Designing a minibinder for a PAS domain

This site poses a problem of mixed chemistry: greasy side chains on the target's strands lie among charged groups and backbone atoms that a binder can either pair with or leave in water. The target is a PAS domain S-box protein from Shouchella clausii, and the binder is a helical protein of 93 residues. All structures and outcomes here are predictions from computer models, untested by experiment.

Target: MYRIDLHGNIVDLNDKFMQVTGYKQEDALGKSILTYVQPDDHERLRWKLEQVKLTRRAHQCNQVRINHRYGDRVIVNCASVPIIIDNELVGITGYATNITKY

Starting binder: DLENFEEQFEELYEEFVDLVDNMSEEDKKEMAREFMSFGRYFFRRLKKKGMLKDEKKFQRLVKRQRDLMKEVFGEDFADFFAAYMEILFKRDQ

A model of the two together, with the target as the first chain:
Amino acid sequence: MYRIDLHGNIVDLNDKFMQVTGYKQEDALGKSILTYVQPDDHERLRWKLEQVKLTRRAHQCNQVRINHRYGDRVIVNCASVPIIIDNELVGITGYATNITKY
Amino acid sequence: DLENFEEQFEELYEEFVDLVDNMSEEDKKEMAREFMSFGRYFFRRLKKKGMLKDEKKFQRLVKRQRDLMKEVFGEDFADFFAAYMEILFKRDQ
């Protein structure tokens, strides 16, 4: 499970991030989520995250290609959910399922 | 009390595992840990904003977030999140 702010910057990751990508969670904090996404998927993911913010509903973005520290890409399905406190959108949380090879 | 909190968590976890038969036990454990981690974050944010002073307002805020999570994760995981939030609320009293 991951959490990003409204600017798309990483504010929390779990231990699975390192297991899947080879990057350390502590090095990813504060960076844009797009830093770890293959450039060809940037516009599609950005659009989906914008839809979460605009609609205040959950959205999925499938087959997102994630960079791996050692060069082998990882493919995930992402589901993103708005975090809403007292009618205020405060961030986005979600879950990425590794679909590269099961 | 920290030990009582852990016992309540184990009981909630065991009930959750019985209800979600479609997943492996390891996948259920991992997902439950993820929902509790988010639950603690969400609870801290509510507490920092003073939203725990009115139980009805707390319940409405949790229900709204639960309904949003249900859209992606299904009812069982969404209900698990809401139940955990109630445990945290009672412990904070």

Every swap is in the binder. Each variant is made from, and compared with, the best design so far, initially the starting binder.

Q: What happens on swapping phenylalanine 35 to isoleucine, arginine 45 to valine and glutamine 65 to valine?

A: The variant is a far poorer predicted binder. Originally, Phe35 touches the target's Met1, Arg45 its Ile85 and Val90, and Gln65 hydrogen-bonds to its backbone at Pro82 and Ile84. Valine's side chain cannot form those bonds, but without a reliable modelled complex the cause stays open.

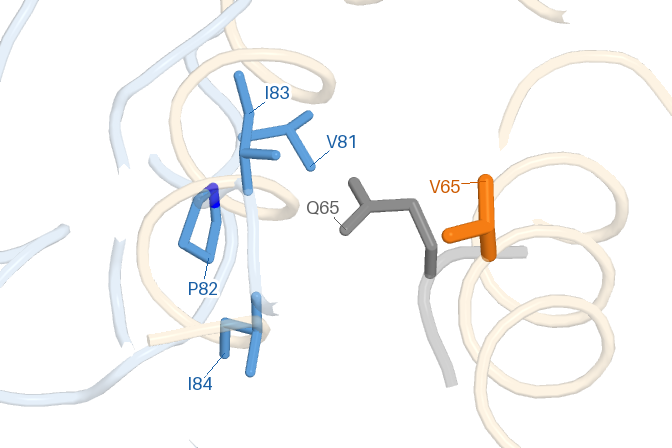
Glutamine 65 to valine, overlaid on the earlier pose near target Pro82 and Ile84, with the old side chain gray, the new orange and the target blue. Each close-up shows one of several predicted models, with close polar atoms joined by dashes; the text follows the consensus of the predictions, so the two can differ.

Q: What about tyrosine 41 to glutamine, methionine 69 to leucine and valine 72 to leucine?

A: These are expected to reduce affinity sharply, and the binder's placement becomes uncertain. Glutamine removes a ring lying against the target's Arg3 and Ile83, while Leu72 may crowd the space valine fills beside its Ala58, Ala79 and Val81.

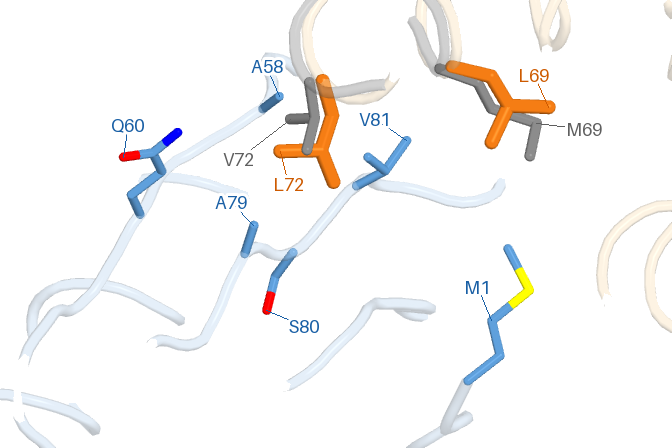
Valine 72 and methionine 69, each to leucine, near target Ala58, Ala79 and Val81.

Q: How do glutamate 34 to aspartate, tyrosine 41 to glutamine and leucine 68 to glycine fare?

A: They are predicted to destabilize the complex severely, leaving no dependable structure. Position 41 again lacks its ring, and glycine, which also loosens helices, cannot replace Leu68 against the target's Pro82 and Ile84.

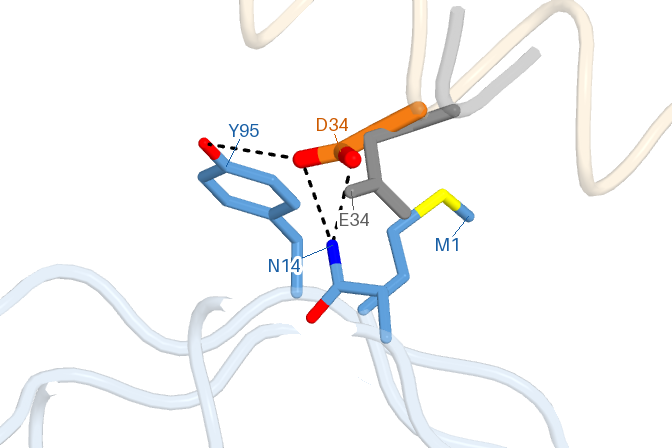
Glutamate 34 to aspartate beside target Met1 and Asn14.

Q: What follows from valine 72 to asparagine and phenylalanine 73 to isoleucine?

A: Predicted binding diminishes greatly. Asn72 keeps contact with the target's Ala58 and Ala79 but loses Val81, and Ile73 leaves the target's Tyr95. A polar amide probably suits this greasy patch poorly.

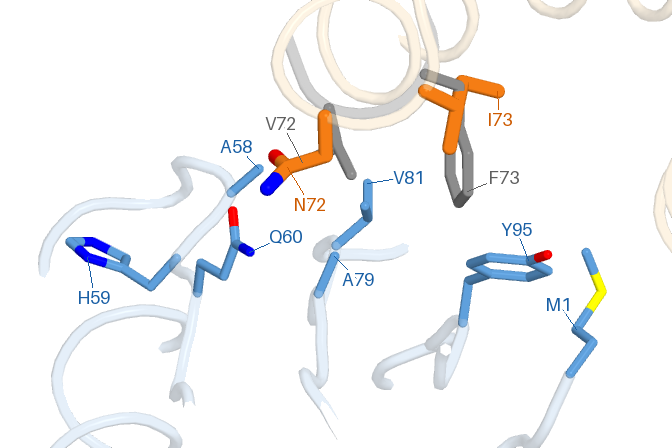
Valine 72 to asparagine and phenylalanine 73 to isoleucine, near target Ala79, Val81 and Tyr95.

Q: And leucine 46 to glutamate, lysine 49 to tyrosine and phenylalanine 73 to tyrosine?

A: This is a much poorer predicted binder, with no trustworthy pose. Glutamate puts charge where Leu46 meets the target's Ile85, and Tyr49 cannot keep lysine's salt bridge to the target's Glu88. Tyr73 cannot be judged separately.

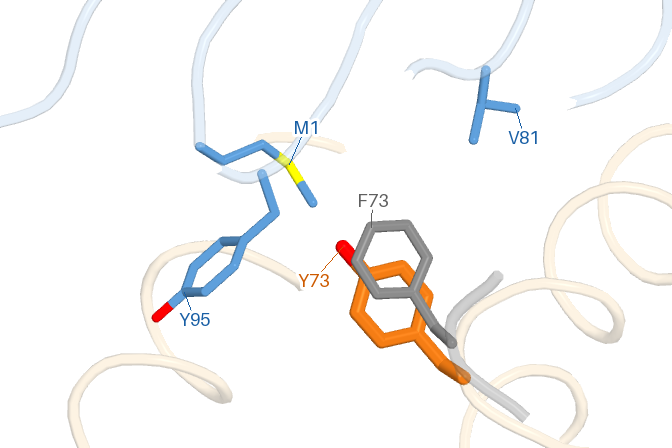
Phenylalanine 73 to tyrosine, overlaid on the earlier pose near target Val81 and Tyr95.

Q: What do tyrosine 41 to tryptophan and leucine 61 to isoleucine do?

A: They are predicted to boost binding, and both carry forward. Trp41 offers a broader ring to the same target residues, Arg3 and Ile83. Ile61 still touches the target's Asp86 and now reaches Ile85. Either could help by covering more nonpolar surface.

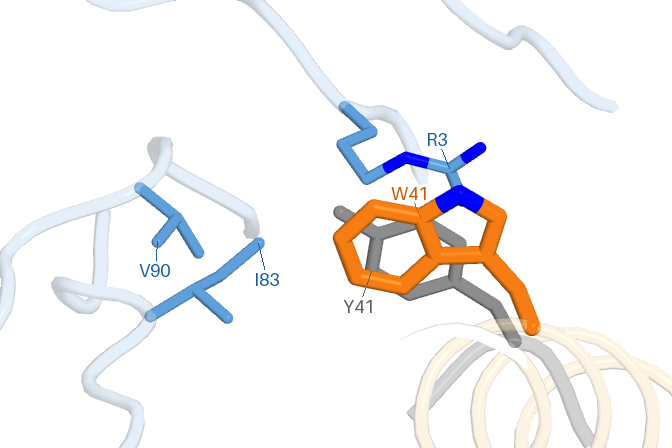
Tyrosine 41 to tryptophan beside target Arg3 and Ile83.

Q: What comes of methionine 51 to phenylalanine, arginine 64 to lysine and valine 72 to arginine?

A: Affinity is expected to fall steeply. Phe51 gains contact with the target's Ile85, but Lys64 drops a hydrogen bond to its Asn87, and Arg72 loses its Val81 and Tyr95. A long, charged side chain at 72 seems ill suited to those nonpolar neighbours.

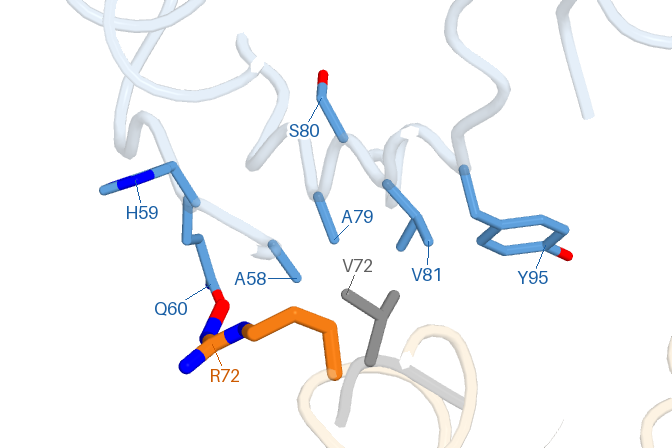
Valine 72 to arginine near target Ala58, Ala79 and Val81.

Q: How about lysine 49 to arginine, methionine 69 to phenylalanine and valine 72 to alanine?

A: The result is a better predicted binder and becomes the best design so far. Arg49 preserves the salt bridge to the target's Glu88. Where Met69 only grazes the target's Val81, Phe69 rests against it, Met1 and Thr93. Ala72 makes only light contact, perhaps leaving room for the binder's Phe73, which now reaches the target's Ala79 and Val81.

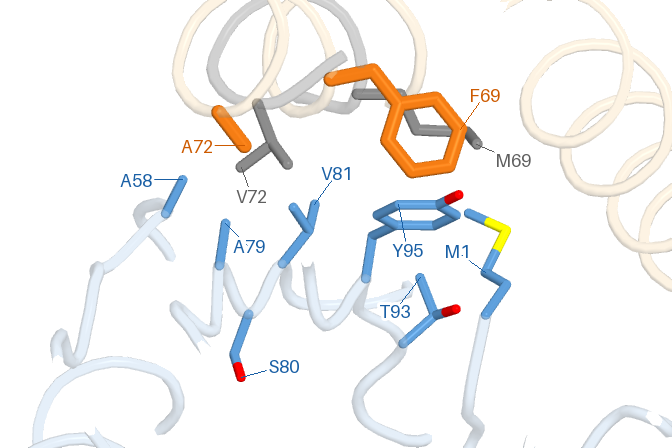
Valine 72 to alanine and methionine 69 to phenylalanine, near target Ala79, Val81 and Thr93.

Q: What is the effect of tyrosine 13 to leucine, methionine 31 to leucine and glutamate 34 to alanine?

A: Predicted binding is essentially unchanged, and the swaps are not kept. Position 13 stays off the interface, and Leu31 takes over methionine's contact with the target's Tyr95. Ala34 gives up hydrogen bonds to the target's Asn14 and Met1 backbone, suggesting they are dispensable.

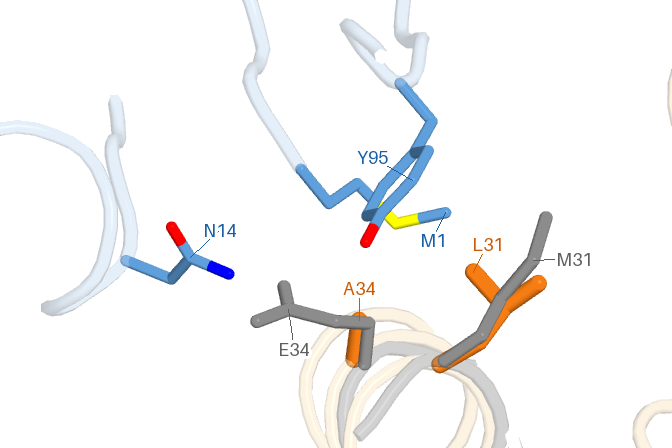
Glutamate 34 to alanine and methionine 31 to leucine, near target Met1, Asn14 and Tyr95.

Q: What about methionine 51 to leucine and arginine 64 to threonine?

A: Expected affinity holds level, so neither is adopted. Leu51 still touches the target's Asp86, and Thr64 its Ile84. Losing the hydrogen bond to the target's Asn87 may be offset by removing a positive charge near its Arg56.

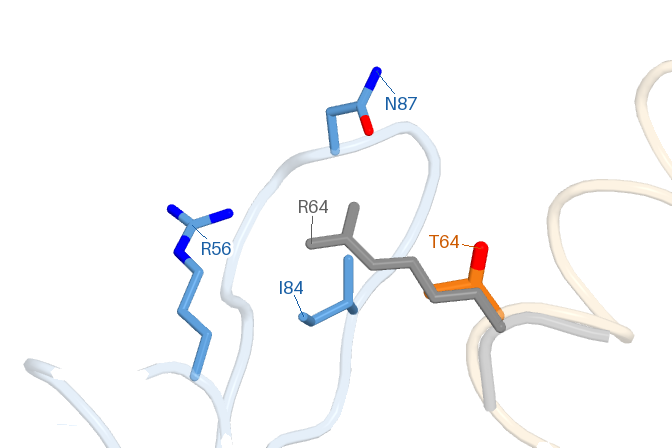
Arginine 64 to threonine among target Arg56, Ile84 and Asn87.

Q: How does the complex respond to phenylalanine 38 to asparagine, leucine 68 to phenylalanine and glutamate 71 to proline?

A: It is predicted to be strongly destabilized. Phe68 retains leucine's partners, but Asn38 loses the target's Ile83, though it hydrogen-bonds to Thr93. Pro71 forfeits a salt bridge to the target's Arg57 and a hydrogen bond to its Ala58 backbone, and may distort the helix. New contacts from the binder's first helix apparently do not compensate.

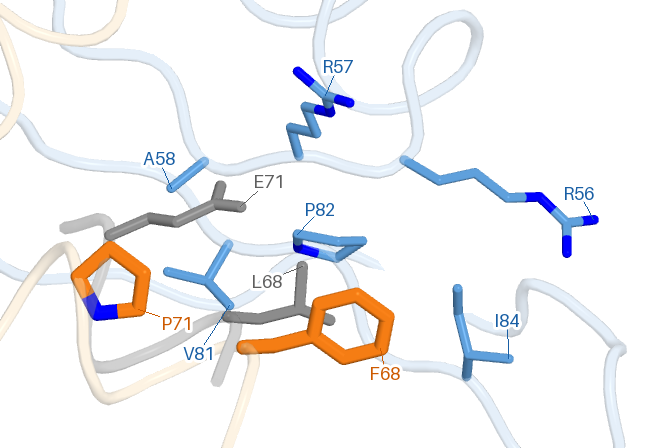
Leucine 68 to phenylalanine and glutamate 71 to proline, near target Arg57, Ala58, Pro82 and Ile84.

Q: What happens with glutamate 30 to aspartate, arginine 60 to lysine and phenylalanine 73 to leucine?

A: The variant is a comparable predicted binder and is set aside. Asp30 forms a salt bridge with the target's Lys16, while Leu73 keeps the target's Tyr95 but loses Ala79 and Val81. These effects may cancel or simply be small. Position 60 makes no lasting contact.

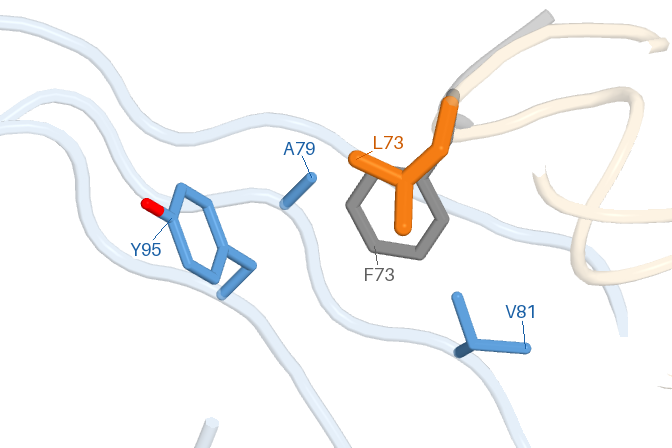
Phenylalanine 73 to leucine near target Ala79, Val81 and Tyr95.

Q: And glutamate 34 to serine with alanine 72 to glycine?

A: Little change in affinity is expected, and the best design so far stands. Ser34 still hydrogen-bonds to the target's Asn14, and Gly72 brushes the same residues as alanine. Neither position appears to need bulk.

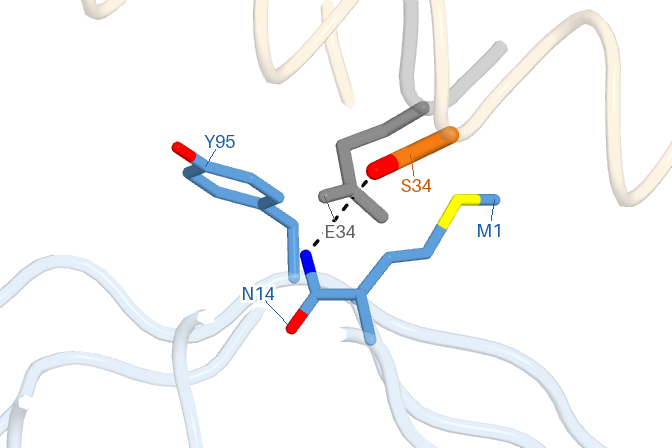
Glutamate 34 to serine beside target Met1 and Asn14.

Q: What do leucine 46 to glutamate and arginine 49 to asparagine bring?

A: They are predicted to diminish binding greatly. Glu46 sets a carboxylate against the target's greasy Ile85, and the short, neutral Asn49 loses both that residue and the salt bridge to Glu88. Either could be costly.

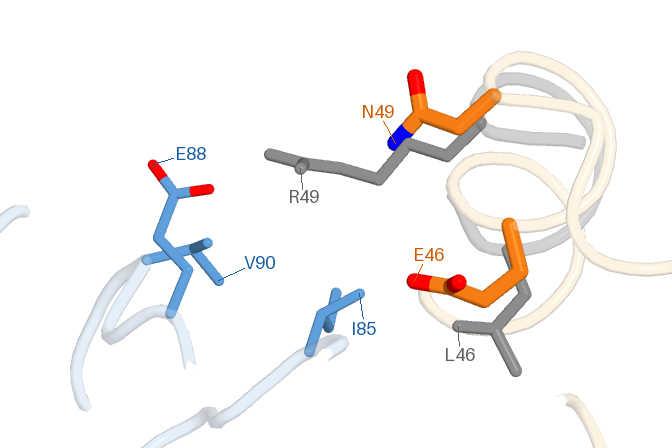
Arginine 49 to asparagine and leucine 46 to glutamate, near target Ile85 and Glu88.

Q: How do glutamate 34 to glutamine, leucine 46 to lysine and leucine 68 to histidine turn out?

A: Expected affinity drops sharply, and no convincing complex emerges. Since position 34 tolerates other swaps, the likelier cause is polar groups replacing the leucines that cover the target's Ile85, Pro82 and Ile84.

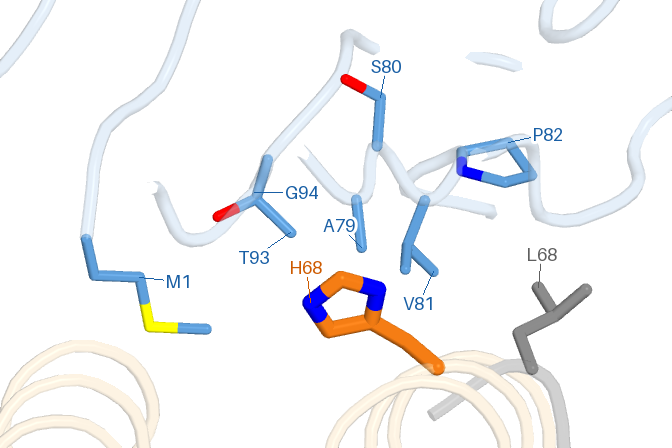
Leucine 68 to histidine, overlaid on the earlier pose near target Val81 and Pro82.

Q: What about phenylalanine 42 to alanine and glutamine 65 to tyrosine?

A: This pair makes a far poorer predicted binder. Ala42 no longer reaches the target's Ile83 and Ile85, probably leaving a gap. Tyr65 hydrogen-bonds to the target's backbone at Ile84 but not Pro82, whereas glutamine's amide, both donor and acceptor, serves both.

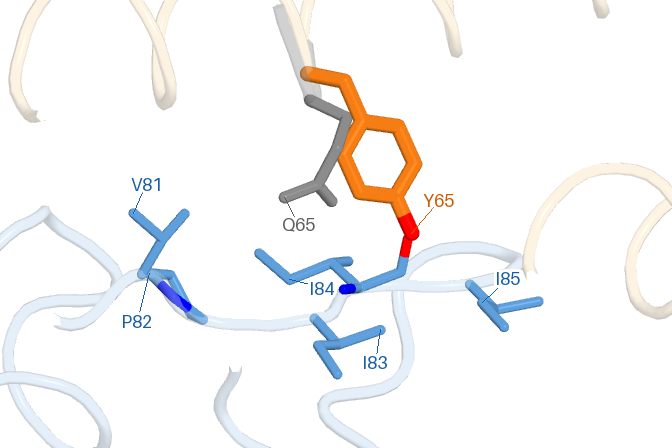
Glutamine 65 to tyrosine beside target Pro82 and Ile84.

Q: What follows from glutamate 34 to alanine, arginine 45 to glutamate and phenylalanine 73 to tyrosine?

A: Together they are expected to enhance affinity, and all are kept. Ala34 trades its hydrogen bonds for contact with the target's Tyr95, and Glu45 lies against the target's Ile85, which arginine only skims. Tyr73 keeps the ring's contacts and adds hydrogen bonds to the target's backbone at Ala79 and Tyr95. No single swap can be credited.

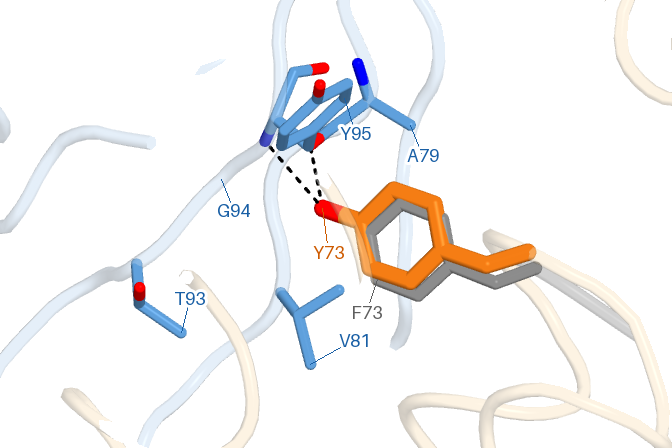
Phenylalanine 73 to tyrosine among target Ala79, Val81 and Tyr95.

Q: What happens with tyrosine 73 to phenylalanine and glutamate 86 to asparagine?

A: Predicted stability stays about the same, and neither is retained. The binder's position 86 is off the interface. Phe73 keeps the ring's contacts without the hydrogen bonds, so the hydroxyl alone seems unlikely to explain the preceding gain.

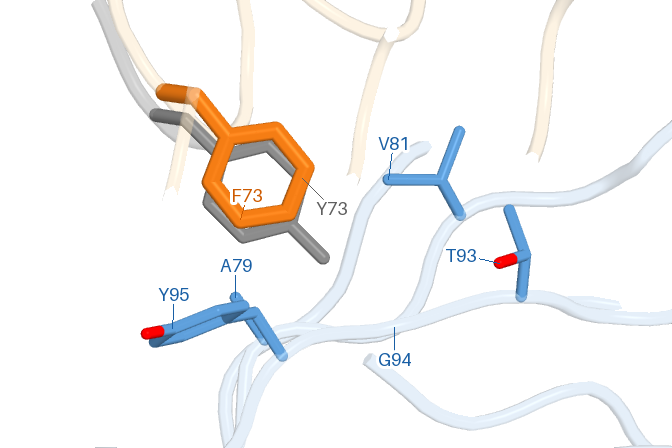
Tyrosine 73 to phenylalanine among target Ala79, Val81 and Tyr95.

The best design overall is a far better predicted binder than the start, with a confidently modelled interface. It carries Ala34, Trp41, Glu45, Arg49, Ile61, Phe69, Ala72 and Tyr73.

Final binder: DLENFEEQFEELYEEFVDLVDNMSEEDKKEMARAFMSFGRWFFRELKKRGMLKDEKKFQRIVKRQRDLFKEAYGEDFADFFAAYMEILFKRDQ

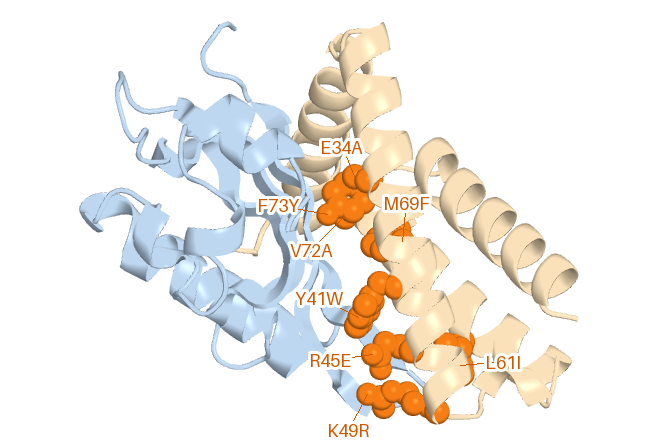
The final complex, with the target pale blue, the binder pale orange and side chains that differ from the start as orange spheres.

The predictions favor nonpolar cover for the target's strand from Val81 to Ile85 and nearby Met1, Thr93 and Tyr95. On the binder, that means aromatic rings at 38, 41, 42 and 69, leucines at 46 and 68, and a small residue at 72. Position 73 accepts tyrosine, phenylalanine or leucine. The favored polar anchors are binder Gln65 against the target's backbone, a long positive side chain at 49 facing target Glu88, and binder Glu71 facing target Arg57. Binder positions 30, 31, 34, 51 and 64 appear more forgiving.

Because the swaps come in groups, each warning is an inference. The predictions argue against charge at binder position 46, bulk or polarity at 72, glycine at 68, proline at 71, and small or polar replacements for the rings at 38, 41 and 42.